# Mutating a nanobody against the heme-degrading monooxygenase HmoA

The target was bacterial HmoA: MILEAVMIHVKPGQEENYEDDFRKASQIISTMQGYINHELQRCMEVKGKYLLLVRWETLESHTVDFRGSTEYQVWRKLLHPYYEPFPIVEHFEHVQIP

The starting binder was a nanobody (VHH): EVQLVESGGGVVQPGGSLRLSCAASGFLFSAPLLSWVRQAPGKGPEWVSSIVPSLNMTLYADSVKGRFTISRDNSKNTLYLQMNSLRPEDTALYYCARDGGRRGGGGYSLRSNHSSQGTLVTVSS

Computed backbone of the complex, before any changes:
Amino acid sequence: MILEAVMIHVKPGQEENYEDDFRKASQIISTMQGYINHELQRCMEVKGKYLLLVRWETLESHTVDFRGSTEYQVWRKLLHPYYEPFPIVEHFEHVQIP
Amino acid sequence: EVQLVESGGGVVQPGGSLRLSCAASGFLFSAPLLSWVRQAPGKGPEWVSSIVPSLNMTLYADSVKGRFTISRDNSKNTLYLQMNSLRPEDTALYYCARDGGRRGGGGYSLRSNHSSQGTLVTVSS
């Protein structure tokens, strides 16, 4: 299992529109092979700042299969117009903690 | 097995119009996402447009927005692409893709999308 994590800043005044379109985009990403779950967290300290977490079976489920899909094109068209600046996407693997 | 058959391509002059059809045997409109993809000679696949039936939502690549319209007809189990104001750069093999997030049904790479032959659109004077 791989965790995709993205710190997102949304254009001022677009927060409600972003969240509405994210609900639509959620229905798209959830159909992908290798998708496990996702969540969107609103930052309490900074208006318009969000944390996106997506869990994938493998790194390639995200970076190859999703990124090369028509579903990604729909995701991108819905969500990327809101970004200011464009976010950095990172992937994390579990560290076993007893 | 779902079979997809594209038609409606041809040779047109710049500024012309064509309507492409994608007929399916099976459950075309049960798919969560239906798309048109094109491949120009010597280039990789390019996403053109998608329709998301459950959201009543249509989306377009920037290069075609305002000129192309995706639609569907449930009674004919058919997906359409109305192409207006055609340009030479629209010359490509066009095909439809049915996708439920499964391998071979989606993705820009479309490595396993050759389940159909497509329909050729040539825009030249």

The site was mostly helical. On the target, Ile28, Val74 and Leu78 offered nonpolar surface, accompanied by Lys24 and Lys77, while Thr31 and the stretch from Gly68 to Glu71 offered hydrogen-bond partners. The nanobody used both its CDR loops and its framework, where Trp47 lay against target Thr70, Gln73 and Lys77, and Asp62 formed a salt bridge with that lysine.

All structures and verdicts on binding here were predicted by computation, and none was measured. Residues are numbered sequentially along each chain, not by an antibody scheme. Each round mutated the binder and was compared with the working design, the best one found up to that point.

## Round 1: Leu33→His

Leu33, in CDR1, rested against target Thr70, Glu71 and Val74. With histidine there, the design was far inferior by the score.

His33 hydrogen-bonded to Thr70 and still met Glu71, but lost Val74. The new bond probably could not repay the loss of nonpolar cover, and leucine stayed.

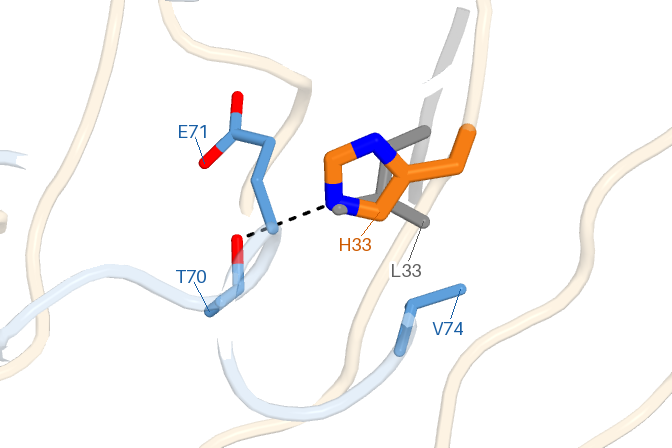
Leu33→His beside target Thr70, Glu71 and Val74, with the old side chain gray, the new one orange and target residues blue. Throughout, dashed lines are the polar contacts of just the one model drawn; the text goes by what most predictions agree on, which may be fewer bonds.

## Round 2: Leu55→Ser and Tyr108→Gln

Leu55, in CDR2, touched target Lys24 and Gln27, while Tyr108 lay against target Gly68 and shared a backbone hydrogen bond with it. The pair proved inferior.

Neither new residue held a steady contact, and binder Val52 left target Ile28. Trading large side chains for smaller polar ones likely thinned the interface, though either mutation could have been responsible.

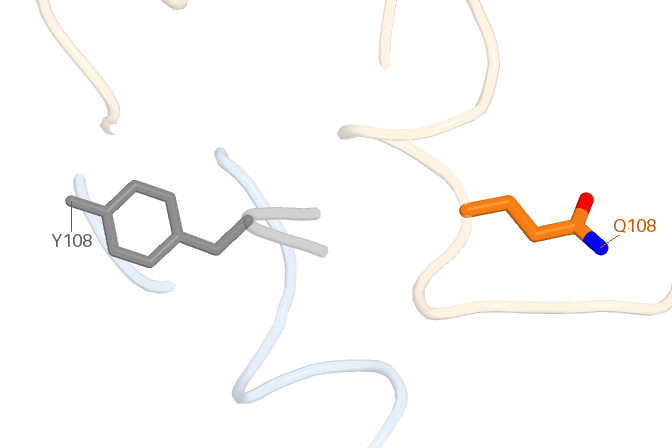
Tyr108→Gln, with the old binder overlaid on the new pose and no target residue near enough to draw.

## Round 3: Met57→Phe

Met57, in CDR2, leaned on target Leu78. The score placed the phenylalanine variant below the working design.

Phe57 kept Leu78 and reached target Lys24, and binder Leu110 gained a backbone bond to target Gly68. These contacts did not explain the inferior result.

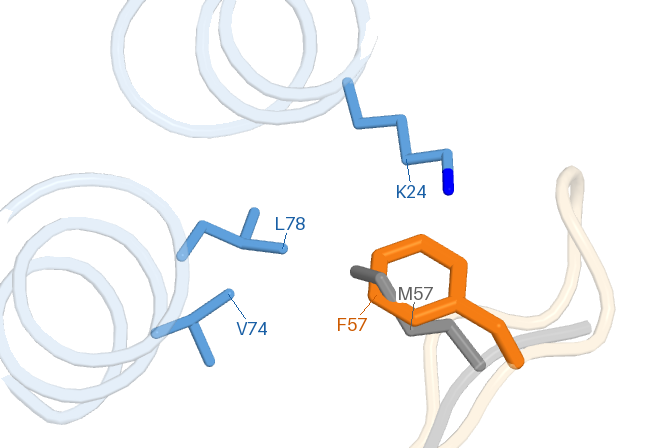
Met57→Phe with target Lys24, Val74 and Leu78.

## Round 4: Asp99→Asn

Asp99, in CDR3, hydrogen-bonded to target Thr70 and sat against the likewise negative Glu71. Asparagine was superior by the score and entered the working design.

Asn99 hydrogen-bonded to target Thr31 and Glu71. New backbone bonds also joined binder Gly106 to Thr31, and binder Tyr108 to Thr70 and Glu71. An amide is about the size of a carboxylate but is neutral and can donate hydrogen bonds, so it probably turned a repulsion into an attraction.

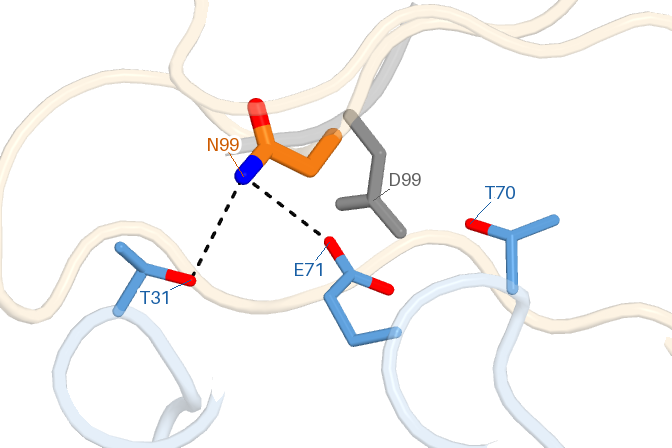
Asp99→Asn with target Thr31, Thr70 and Glu71.

## Round 5: Tyr108→Leu and Leu110→Gln

Tyr108 now lay on target Thr70, its backbone bonded to Thr70 and Glu71. Leu110 covered target Ser69 and Thr70 and made a backbone bond to Gly68. Mutating both gave an inferior design.

Leu108 bonded to target Gly68 instead and touched Gln73, Gln110 had no stable partner, and binder Gly106 lost its bond to Thr31. The segment seemed to have slipped out of register, but the two effects were not separated.

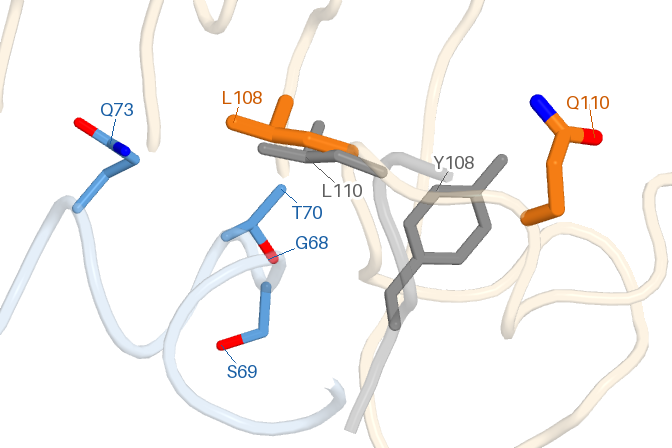
Tyr108→Leu and Leu110→Gln with target Gly68, Ser69, Thr70 and Gln73, the old binder overlaid on the new pose.

## Round 6: Asn99→Asp and Gly104→Ser

Asn99 linked target Thr31 and Glu71, whereas Gly104 had no lasting contact. By the score, this combination was inferior.

Ser104 remained unengaged, and Asp99 gave up the amide's bonds while returning negative charge to the vicinity of Glu71. Read alongside round 4, repulsion was the likelier cause, although a cost from serine was not excluded.

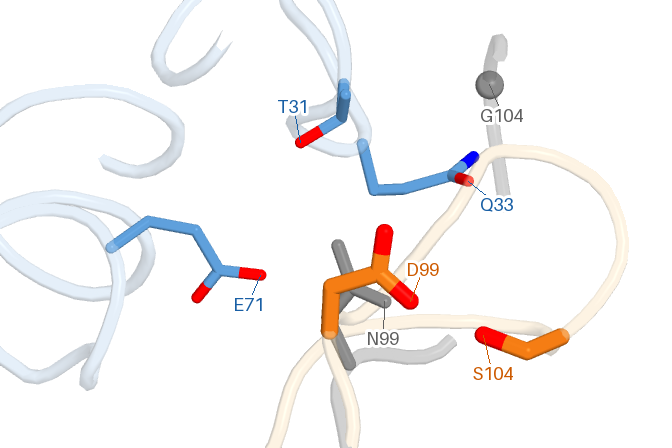
Asn99→Asp and Gly104→Ser with target Thr31, Gln33 and Glu71.

## Round 7: Ser35→Tyr and Tyr108→Ser

Ser35, in CDR1, and Tyr108 both touched target Thr70, and the backbone of Tyr108 bonded to Thr70 and Glu71. The double mutant came out far inferior.

Binder Tyr35 still met Thr70, and Ser108 bonded only to Glu71. The binder's backbone bonds to target Thr31, Gly68 and Thr70 disappeared. Crowding at 35, lost bulk at 108, or both may have unseated the segment.

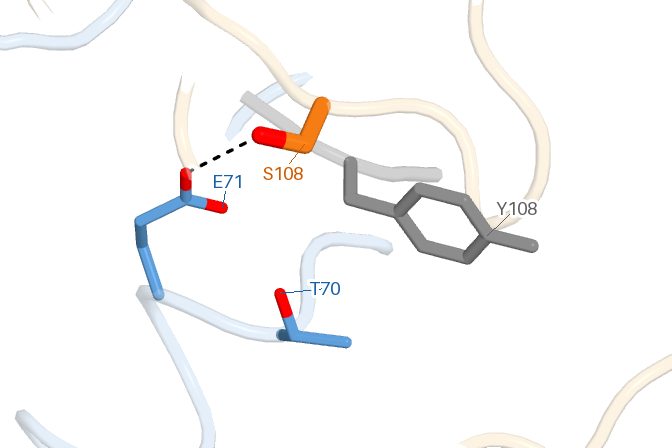
Tyr108→Ser with target Thr70 and Glu71.

## Round 8: Ser109→Thr

Ser109 only grazed target Gly68 and Ser69. Threonine, larger by a methyl group, was inferior by the score.

Thr109 reached target Asp65, and binder Arg103 met target Tyr35. However, binder Asn99 switched its bond from Thr31 to Thr70, and the backbone bonds to target Thr31 and Glu71 were lost. A branched side chain restricts the backbone, which may have disturbed its neighbours.

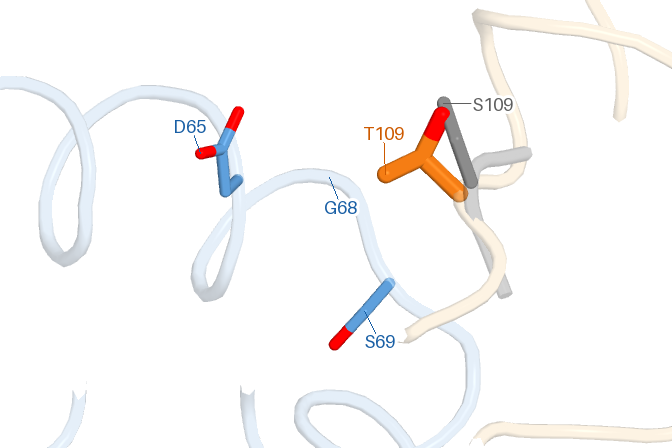
Ser109→Thr with target Asp65, Gly68 and Ser69.

## Round 9: Ser54→Thr

Ser54, in CDR2, made glancing contact with target Gln27. The threonine variant scored about level with the working design and was not adopted.

Thr54 brushed Gln27 just as lightly, suggesting that the added methyl found little to help or hinder at this edge.

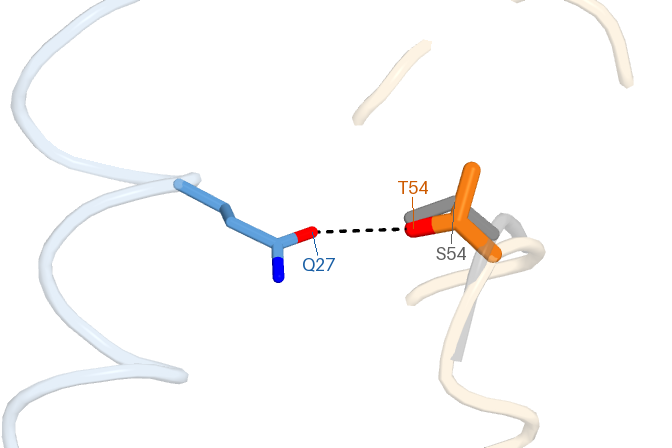
Ser54→Thr with target Gln27.

## Round 10: Leu59→Phe and Asn99→His

Leu59, in CDR2, sat on target Val74 and Leu78, and Asn99 bonded to target Thr31 and Glu71. Together the mutations were superior by the score, and both were carried forward.

Phe59 spanned target Val74, Lys77 and Leu78. His99 hydrogen-bonded to Glu71 and the backbone of Thr31 while pressing against both residues. The rings plausibly added packing without sacrificing polar partners, even though binder Met57 left Leu78 and binder Gly106 lost its bond to Thr31. Neither mutation could be credited alone.

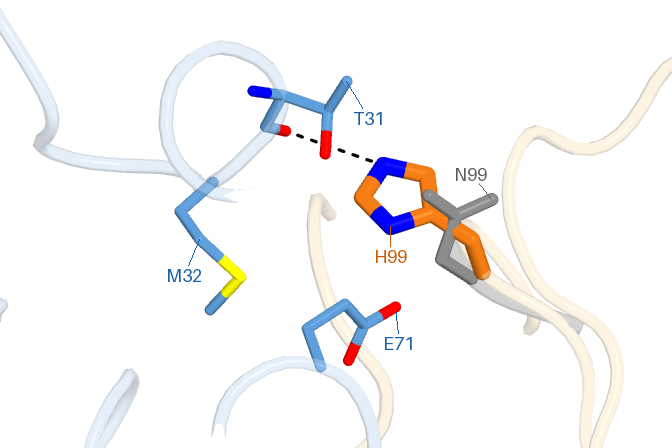
Asn99→His with target Thr31, Met32 and Glu71.

## Round 11: Val52→Ile

Val52, in CDR2, contacted target Ile28. Lengthening it to isoleucine produced an inferior design.

Ile52 found no additional partner. Binder His99 traded target Thr31 for Thr70, and Tyr108 lost its bond to target Glu71. The extra bulk perhaps nudged the binder enough to disturb those polar contacts.

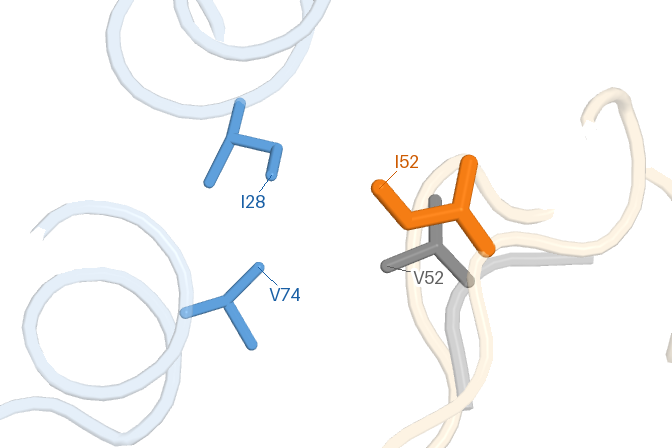
Val52→Ile with target Ile28 and Val74.

## Round 12: His99→Leu

His99 engaged target Thr31 and Glu71 through both packing and hydrogen bonds. Leucine was inferior in its place.

Leu99 kept no steady contact, and binder Tyr108 again lost its bond to Glu71. Removing negative charge was apparently not the whole story at 99, since both favored residues, asparagine and histidine, could also donate hydrogen bonds.

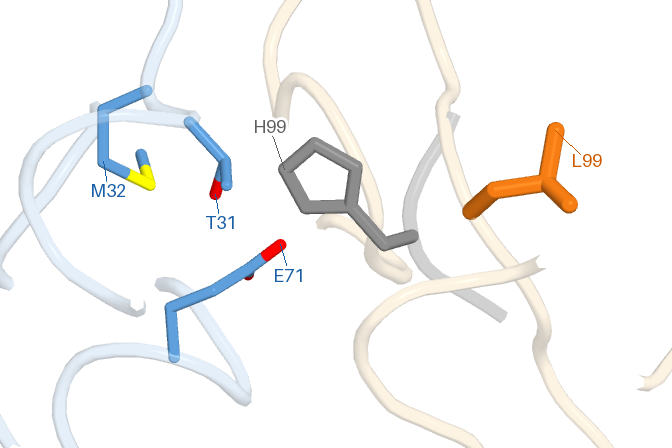
His99→Leu with target Thr31, Met32 and Glu71.

## Round 13: Phe59→Pro

Phe59 covered target Val74, Lys77 and Leu78. The score rated proline inferior.

Pro59 reached only Val74. Binder Met57 returned to Leu78, while Leu33 came away from target Thr70. Proline was probably too short for this patch and may also have strained the backbone.

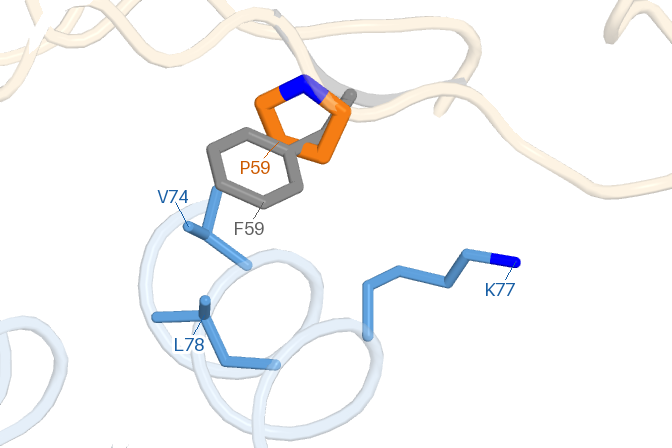
Phe59→Pro with target Val74, Lys77 and Leu78.

## Round 14: Ser50→Asn

Ser50, in CDR2, lay just within reach of target Thr70 and Val74. Asparagine left the design far inferior by the score.

Asn50 bonded to the Thr70 backbone and touched Val74, and binder Ser35 and His99 also gained bonds to Thr70. Yet Leu33 lost target Val74, and His99 lost target Thr31. A larger polar group in this tight space likely displaced more useful contacts than it created.

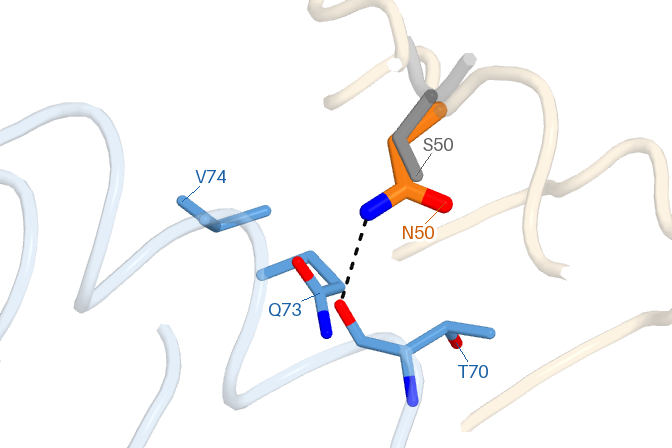
Ser50→Asn with target Thr70, Gln73 and Val74.

## Round 15: Gly107→Tyr

Gly107 skimmed target Met32, Gln33 and Glu71. The tyrosine variant was inferior to the working design.

Tyr107 settled against Gln33, but its neighbour Tyr108 lost the backbone bond to Glu71. Glycine's flexibility may have helped that bond form.

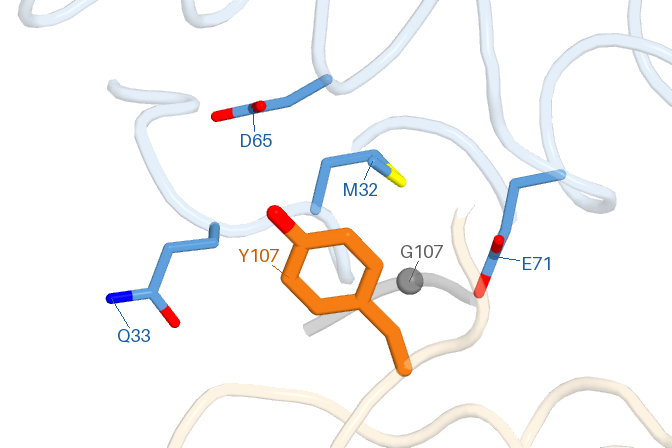
Gly107→Tyr with target Met32, Gln33, Asp65 and Glu71.

## Round 16: Leu55→Ala

Leu55 rested on target Lys24. Trimmed to alanine, it gave an inferior score.

Ala55 made no consistent contact, like serine in round 2. A longer side chain seemed necessary to reach the lysine, whose hydrocarbon stem can serve as nonpolar surface.

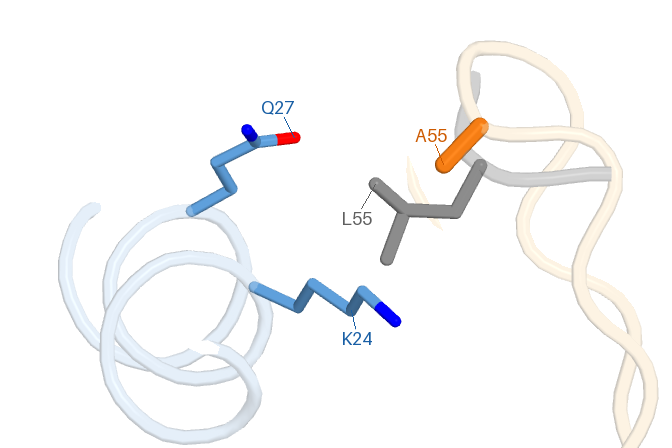
Leu55→Ala with target Lys24 and Gln27.

## Round 17: Phe59→Leu and Ser109→Thr

Phe59 lay across target Val74, Lys77 and Leu78, while Ser109 lightly met target Gly68 and Ser69. This pair was far inferior by the score.

Leu59 kept Val74 and Leu78 but lost Lys77, binder Met57 regained Leu78, and Thr109 stayed marginal. Threonine alone had cost less in round 8, hinting that the phenyl ring mattered, though that comparison involved a different working design.

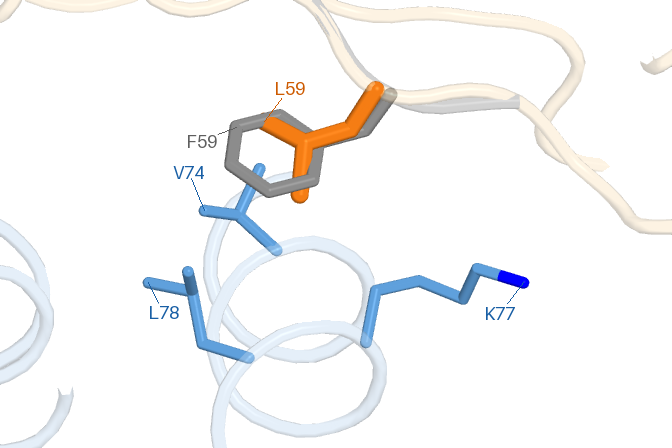
Phe59→Leu with target Val74, Lys77 and Leu78.

## The resulting design

The best design overall came from round 10 and differed from the start by Leu59→Phe and Asp99→His. It was superior to the start by the score, and its interface was predicted with confidence.

Its sequence was: EVQLVESGGGVVQPGGSLRLSCAASGFLFSAPLLSWVRQAPGKGPEWVSSIVPSLNMTFYADSVKGRFTISRDNSKNTLYLQMNSLRPEDTALYYCARHGGRRGGGGYSLRSNHSSQGTLVTVSS

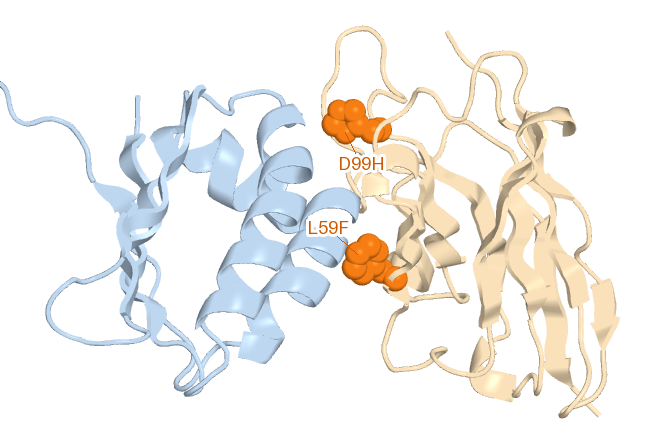
The whole final complex, with the target pale blue, the binder pale orange and the mutated side chains Phe59 and His99 as orange spheres.

## What HmoA wanted from a binder

The clearest preference was at binder position 99, facing target Thr31 and Glu71. The predictions favored a hydrogen-bond donor there: asparagine over aspartate, and histidine over leucine. At 59 they favored a broad nonpolar side chain across target Val74, Lys77 and Leu78, although phenylalanine's advantage over leucine was never isolated.

Around those positions, the predictions favored keeping binder Leu33 on target Val74, Val52 on target Ile28, Leu55 on target Lys24, and methionine at 57. Binder Tyr108 and Leu110 held the target's Gly68 to Glu71 stretch through backbone bonds and packing, apparently helped by small neighbours at 107 and 109. Binder Trp47, Tyr60 and Asp62 engaged target Lys77 in both the starting and final models, but were never mutated.

The changes to avoid, for predicted binding, were negative charge beside target Glu71, histidine in place of nonpolar Leu33, shortened side chains at 55 and 59, and extra bulk at 50, 52, 57, 107 or 109. Several inferior designs gained hydrogen bonds or packing, so a new contact had to be weighed against whatever it displaced.